# Fitting a minibinder to an FkbM methyltransferase domain

A glutamine projects from a helix of the target, a methyltransferase FkbM domain-containing protein from Bacteria candidate phyla. Around it gather a helix and the strands of an 80-residue minibinder.

Target sequence: MESTKLGKFSVIYPNNKEYHAIKREIWNQDSYHFESKKNNPFIVDIGAHIGISVLYFKDIYPNSEILAFEPNPISFEILKENIQINGLRNITLVQKAIYKEMGTVVLYIDDTDEMWGSNSSLKEKSWNGLEKTKPIQVQSTTLQEYVKDKEYIDMLKIDTEGTELSILNSNKHILSKVQNISVEYHPSRRTRVKDLLNILNQFFITEIYREGKLLKNPEEKLLTIKGKKRI

Starting binder: MRRRSLSDDEFSREFKDFRKEWEKFMKNSGTTITRDEDEGVYTFKPSPKGNTKPSKEDREDLLPRLLRFFDLFFRYLRRR

This is the structural model for those sequences.
Amino acid sequence: MESTKLGKFSVIYPNNKEYHAIKREIWNQDSYHFESKKNNPFIVDIGAHIGISVLYFKDIYPNSEILAFEPNPISFEILKENIQINGLRNITLVQKAIYKEMGTVVLYIDDTDEMWGSNSSLKEKSWNGLEKTKPIQVQSTTLQEYVKDKEYIDMLKIDTEGTELSILNSNKHILSKVQNISVEYHPSRRTRVKDLLNILNQFFITEIYREGKLLKNPEEKLLTIKGKKRI
Amino acid sequence: MRRRSLSDDEFSREFKDFRKEWEKFMKNSGTTITRDEDEGVYTFKPSPKGNTKPSKEDREDLLPRLLRFFDLFFRYLRRR
Repeated sequence: MESTKLGKFSVIYPNNKEYHAIKREIWNQDSYHFESKKNNPFIVDIGAHIGISVLYFKDIYPNSEILAFEPNPISFEILKENIQINGLRNITLVQKAIYKEMGTVVLYIDDTDEMWGSNSSLKEKSWNGLEKTKPIQVQSTTLQEYVKDKEYIDMLKIDTEGTELSILNSNKHILSKVQNISVEYHPSRRTRVKDLLNILNQFFITEIYREGKLLKNPEEKLLTIKGKKRI
Repeated sequence: MRRRSLSDDEFSREFKDFRKEWEKFMKNSGTTITRDEDEGVYTFKPSPKGNTKPSKEDREDLLPRLLRFFDLFFRYLRRR
């Protein structure tokens, strides 16, 4: 376990290679940047991991209200401490997987000492290509349960390492109140990038980024899909 | 010193002691934490007193203890 500075924040993290990759994507490439005229935008962060995205949102909007979900118990403890060591406020953290229903689901965590088990998905194989995972049971919830009383969602970020399509399909009724969306596409045999776009283009004008560069055509690679609500 | 796993009782004591020190730090920093551990929900709100953010000195003292605690905690979880 190590620590460093990230802008004005202190941050703890389990693995140097992963931290620097996440920092490059989020901080250097502005993957989750969005524009809001509000001083206190409402942000939903699905798959908050160790909290680098939460810190990013607090950097660009210090007065934001953040609702963050992370089911992995290892990542969640690190996430909590990254919020606490920086004295951050107006944050609700939920140790549950976003799923179609409330209950219990199986989460596959990376079973390596280097990762400390901080990476996970509802898919058996890890997103980083490691074949060693172990199943754990975690609580699940619906997004509706936590946002039913909200008129607007100023930013919805979805990075769940392979369940993004399922989350979009289950929450189409919520997408109409989302102003900005950012979805990470994780390549797999079951999900094509077009499957995400078929849903997102119903609600948003989308742009597709690979490694911070805007693409004309989608690729079956790790991508960030950014959407702004249609006028 | 021997490398042995913490017992459940030893871990529970270390965690409880660390949690107490951490909560004092957060209370002094002007953040109120509401916990529903059964539901896994943690809310970080402004304190009614509106105290300042954690000082640099307070973070520098706590951060090394936090890193050591996480090393013990995750080793304990992985060996269960």

That glutamine is target Q84, met by binder W22, M26, I33 and F44. Each mutant makes swaps in the running best, initially the starting binder, and the contacts given for a binder residue are always target residues. All structures are modelled, and every binding verdict is a prediction drawn from them, not a measurement.

## Mutant 1

Q: Binder E39 forms a salt bridge with K96, Y42 lies against F76 and K80, and L67 touches M1, E2, S3 and I12. What's the likely effect of E39->W, Y42->F and L67->F?

A: Likely a loss in binding. The model cannot place the binder reliably, so contacts cannot identify the cause.

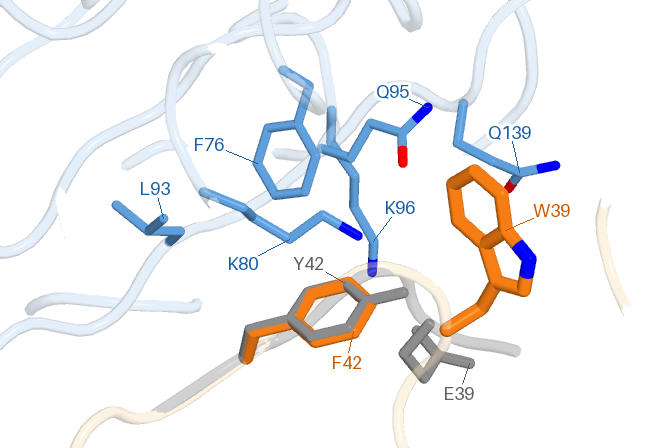
Y42->F and E39->W near target F76, K80 and K96, with old side chains gray, new ones orange and target residues blue. Throughout, dashed lines are the polar contacts of just the one model drawn; a bond that most other predictions lack is treated as absent in the text.

## Mutant 2

Q: Binder V41 touches V94, L67 the target's N-terminus and I12, and F74 touches M1, I74, I78 and W116. With V41->I, L67->M and F74->A, would the binder lose grip?

A: No, its predicted grip stays about the same, and the swaps are dropped. I41 adds Y146, M67 loses I12 and A74 keeps only W116. Gains and losses may cancel.

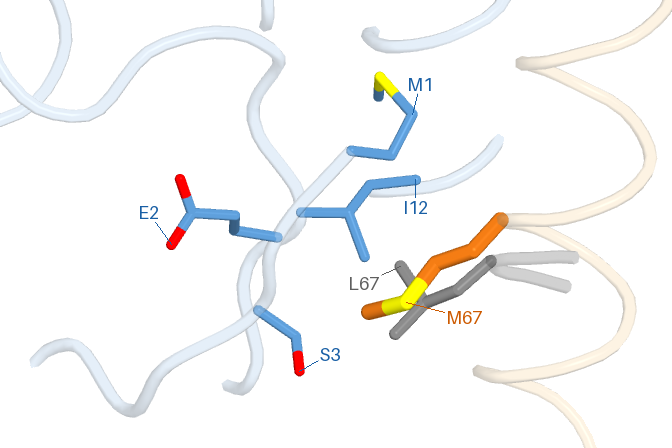
L67->M beside target M1, E2, S3 and I12.

## Mutant 3

Q: Binder I33 touches Q84, F44 nestles among I83, Q84, I91 and L93, and F74 reaches I74 and W116. What do I33->Q, F44->A and F74->P do to binding?

A: They greatly weaken predicted binding, leaving no trustworthy complex. Alanine plausibly empties a hydrophobic pocket while proline disturbs the binder's second helix, though neither effect is isolated.

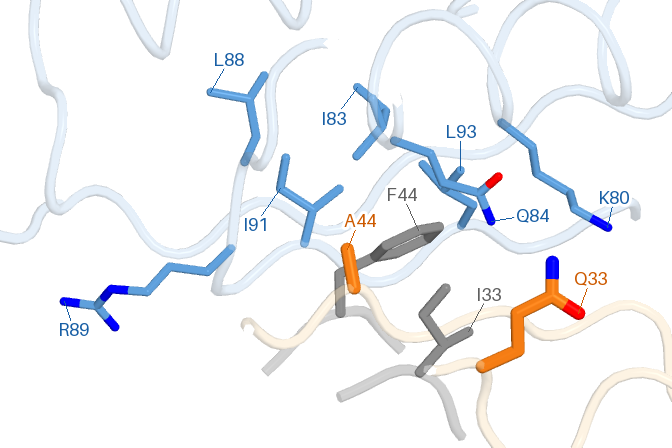
F44->A and I33->Q near target I83, Q84, I91 and L93.

## Mutant 4

Q: Binder D38's backbone hydrogen-bonds to Q139, F44 sits beside Q84, and F70 spans M1, I12, E77, I78 and E81. Does the D38->K, F44->Y, F70->V mutant bind more tightly than the running best?

A: Yes, it is predicted to, and it becomes the running best. K38 keeps the backbone bond, Y44 adds a hydrogen bond to Q84, and V70 touches only M1. The new hydroxyl may help, as may removing a bulky ring from beside the target's glutamates.

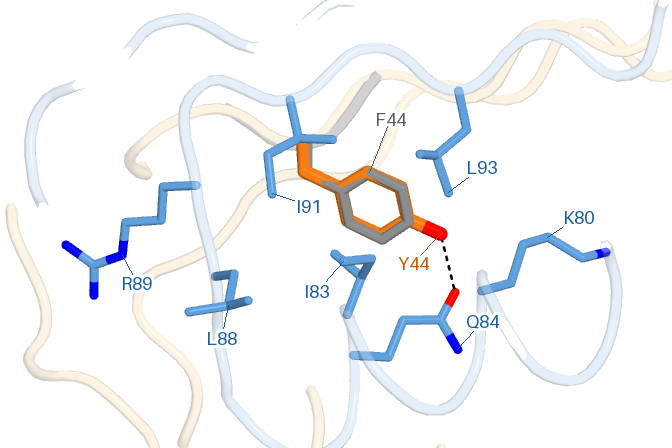
F44->Y among target I83, Q84, I91 and L93.

## Mutant 5

Q: Binder F25 touches I85, L63 touches S3, and L66 meets I12, E81 and I85. If you tried F25->W, L63->Q and L66->Y, what would you anticipate?

A: A predicted improvement, which is carried forward. W25 has no lasting contact, but Q63 hydrogen-bonds to the I85 backbone, and Y66 to E81 and Q84. Binder R19 gains salt bridges with E77 and E81. Better pairing with this polar helix face may explain the gain.

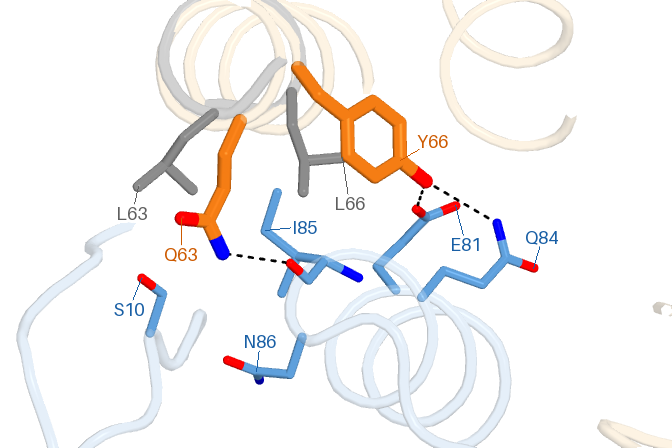
L66->Y and L63->Q near target E81, Q84 and I85, with the old binder overlaid on the new pose.

## Mutant 6

Q: Binder Y44 hydrogen-bonds to Q84, D71 grazes M1 and E2, and F74 now covers M1, E77, I78, E81 and W116. What's the likely effect of Y44->F, D71->N and F74->A?

A: Likely a large loss in binding. No dependable arrangement emerges. F74 may matter more here than in mutant 2, having taken over surface that binder F70 covered, but the swaps cannot be separated.

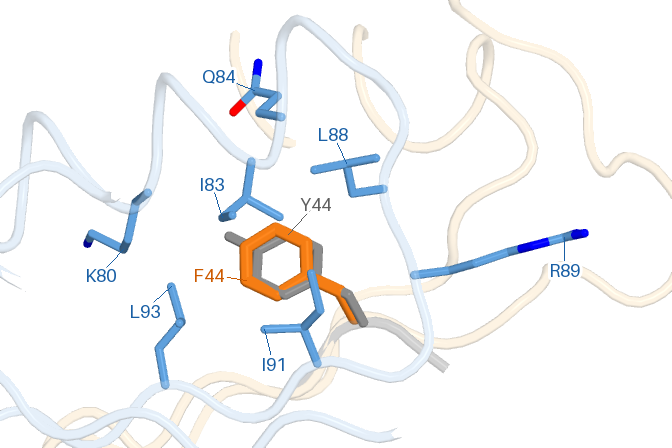
Y44->F among target I83, Q84, I91 and L93.

## Mutant 7

Q: In the binder's first helix, F18 has no stable contact, while R19 pairs with E77 and E81. What do F18->H and R19->Q do to binding?

A: They strengthen predicted binding, and both are kept. Q19 only brushes K80, but H18 rests against E81 and hydrogen-bonds to it, as does binder W22. These ring donors apparently make up for the lost salt bridges.

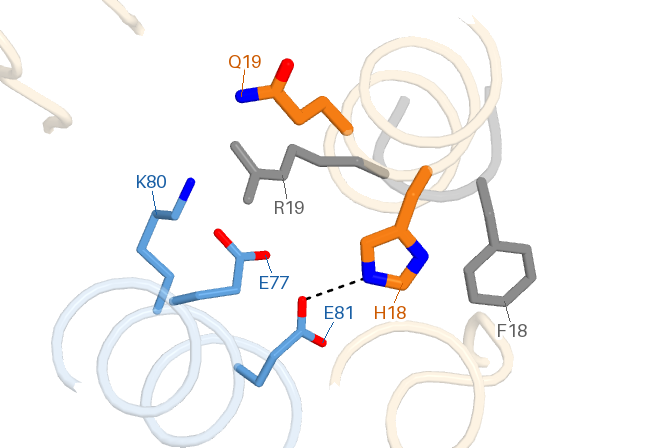
R19->Q and F18->H near target E77, K80 and E81, with the old binder overlaid on the new pose.

## Mutant 8

Q: Binder Q19 brushes K80, Y44 fills the pocket by I83 and L93, and F73 covers P73 and E77. With Q19->D, Y44->T and F73->Y, would the binder lose grip?

A: Yes, its predicted grip loosens sharply. The binder shifts: T44 holds R89, N90 and I91 but leaves I83, Q84 and L93, while D19 and Y73 find no steady partner. Binder H18 and W22 lose their bonds to E81. Threonine is probably too small, and aspartate may be unwelcome near the target's glutamates.

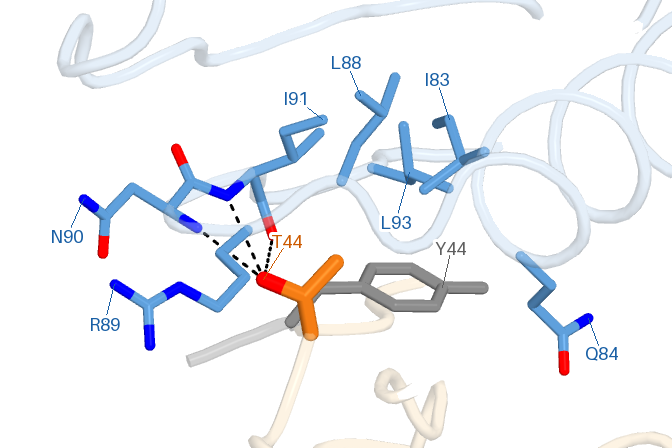
Y44->T near target Q84, R89, N90 and I91.

## Mutant 9

Q: Binder D17 has no stable contact, Q63 bonds to the I85 backbone, and Y66 now touches I12 and I85. Does the D17->E, Q63->I, Y66->S mutant bind more tightly than the running best?

A: Yes, binding is predicted to tighten, making this the running best. E17 stays unengaged, I63 leans on I85, and S66 hydrogen-bonds to E81. A hydrophobic partner for the isoleucine and a small donor for the glutamate plausibly suit this surface.

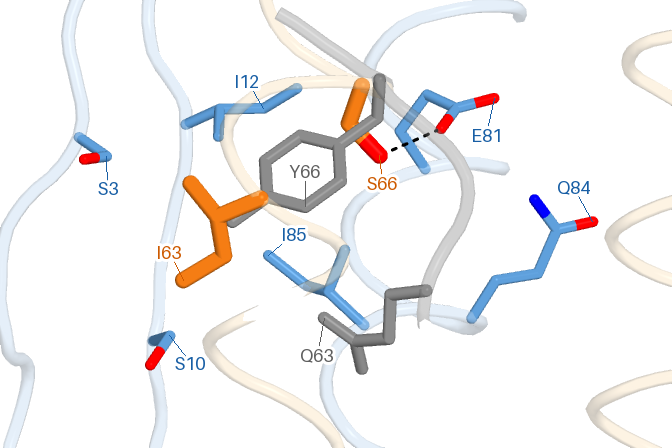
Y66->S and Q63->I near target I12, E81 and I85.

## Mutant 10

Q: Binder Y42 lies against F76 and K80, Y44 bonds to Q84, and F74 touches I74 and W116. What would you anticipate from Y42->W, Y44->F and F74->R?

A: Essentially no predicted change, so the running best stands. Both new rings preserve packing and strand pairing, though F44 loses the Q84 bond. R74 touches I74 and bonds to the W116 backbone. At binder position 44, the ring seems more important than the hydroxyl.

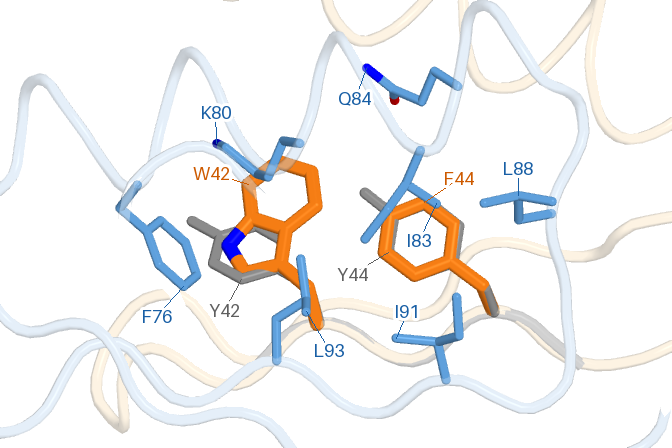
Y44->F and Y42->W near target F76, K80, Q84 and L93.

## Mutant 11

Q: Binder M26 touches Q84 and G87, E39 pairs with K96, and V70 meets M1 and I78. What's the likely effect of M26->L, E39->A and V70->E?

A: Likely a steep loss in binding. L26 keeps only Q84, A39 gives up the salt bridge, and E70 crowds E77 and E81. Repulsion between carboxylates is the leading suspect.

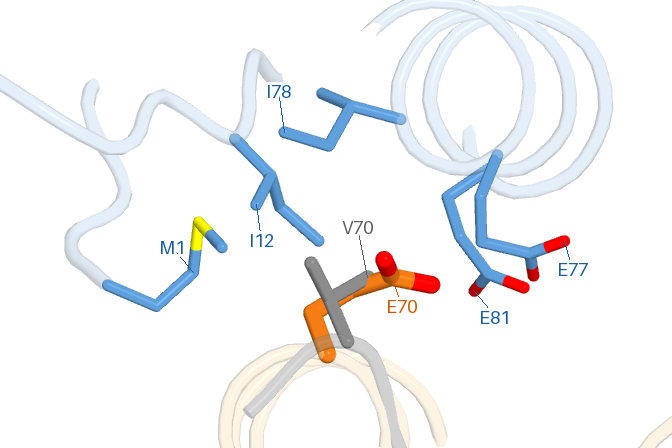
V70->E near target M1, E77, I78 and E81.

## Mutant 12

Q: Binder K38's backbone bonds to Q139, E39 pairs with K96, and K45 skims R89 and N90. With K38->E, E39->N and K45->M, would the binder lose grip?

A: No, its predicted grip is about the same, and nothing is kept. E38 retains the backbone bond, N39 loses the salt bridge and M45 rests on N90. That bridge appears dispensable, unless new packing offsets its loss.

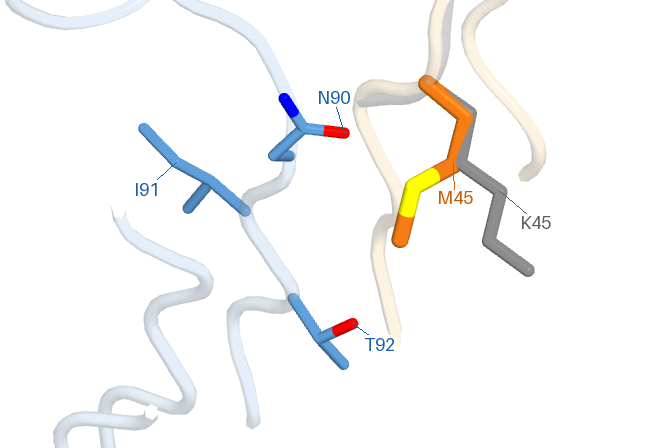
K45->M beside target N90, I91 and T92.

## Mutant 13

Q: Binder M26 touches Q84 and G87, loop residue N51 has no lasting contact, and F74 touches I74 and W116. What do M26->L, N51->K and F74->A do to binding?

A: Nothing notable; predicted binding holds steady and the running best stays. L26 keeps Q84, K51 remains free and A74 keeps W116. Tolerance of L26 here further implicates E70 in mutant 11.

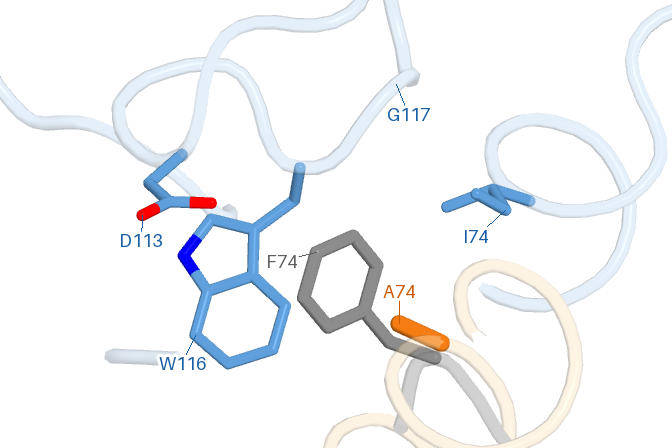
F74->A near target I74, D113 and W116.

## Mutant 14

Q: Binder H18 bonds to E81, E60 forms a salt bridge with K5, and F73 covers P73, I74 and E77. Does the H18->N, E60->D, F73->R mutant bind more tightly than the running best?

A: No; predicted binding is far weaker. N18 keeps the hydrogen bond but loses packing, and the shorter D60 loses K5. R73 forms a salt bridge with E77 but leaves P73 and I74. The new charge pair seemingly cannot repay these combined losses.

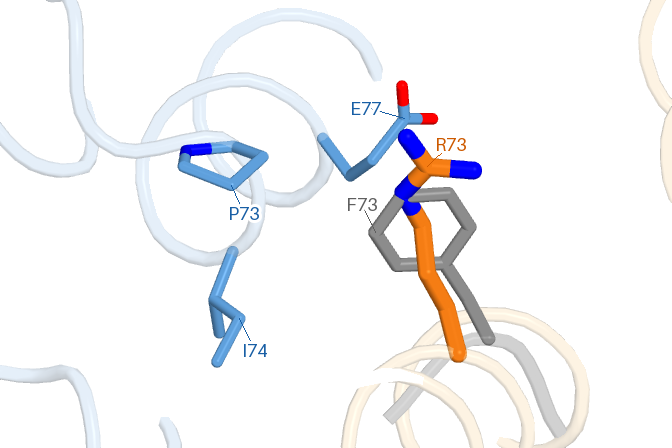
F73->R beside target P73, I74 and E77.

## Mutant 15

Q: Binder K45 skims R89 and N90, P54 has no stable contact, and L67 touches M1, E2 and I12. If you tried K45->V, P54->M and L67->M, what would you anticipate?

A: A predicted improvement, and the swaps are kept. V45 and M54 make no lasting contact, M67 adds S3, and binder Y42 regains a hydrogen bond to K80. Flexible methionine may fit better, but mutant 2 includes it without a gain, so the cause remains uncertain.

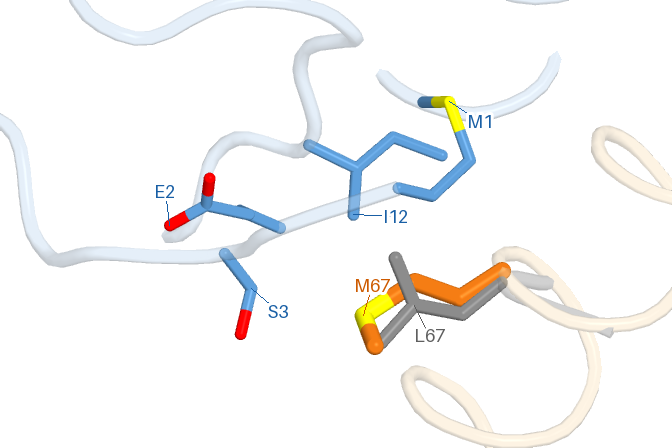
L67->M beside target M1, E2, S3 and I12.

## What this target wants

Mutant 15 is the best design overall, predicted to bind far better than the start. It accumulates the changes from mutants 4, 5, 7, 9 and 15.

Final binder: MRRRSLSDDEFSREFKEHQKEWEKWMKNSGTTITRDEKEGVYTYVPSPKGNTKMSKEDREDLIPRSMRFVDLFFRYLRRR

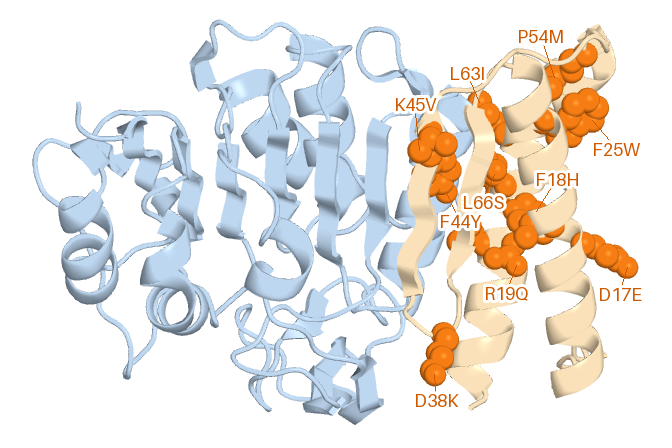
The final complex, with the target pale blue, the binder pale orange and side chains that differ from the start as orange spheres.

The predictions favor a binder strand, positions 40 to 44, that pairs its backbone with target N90, I91, L93 and Q95. Aromatic rings suit binder position 42, against F76 and K80, and position 44, in the pocket beside Q84.

They also favor hydrogen-bond donors around target E81, supplied by binder H18, W22 and S66. Hydrophobic binder residues flank these: I63 on I85, M67 on the N-terminus and I12, a compact V70 on M1 and I78, and F73 on P73. Binder positions 38, 39 and 74 appear more forgiving, although tolerance at 74 may depend on its neighbors.

The predictions argue against small side chains at binder position 44, an acid at 70, more polar replacements for F73 and proline at 74. Each warning is inferred from mutants carrying several swaps.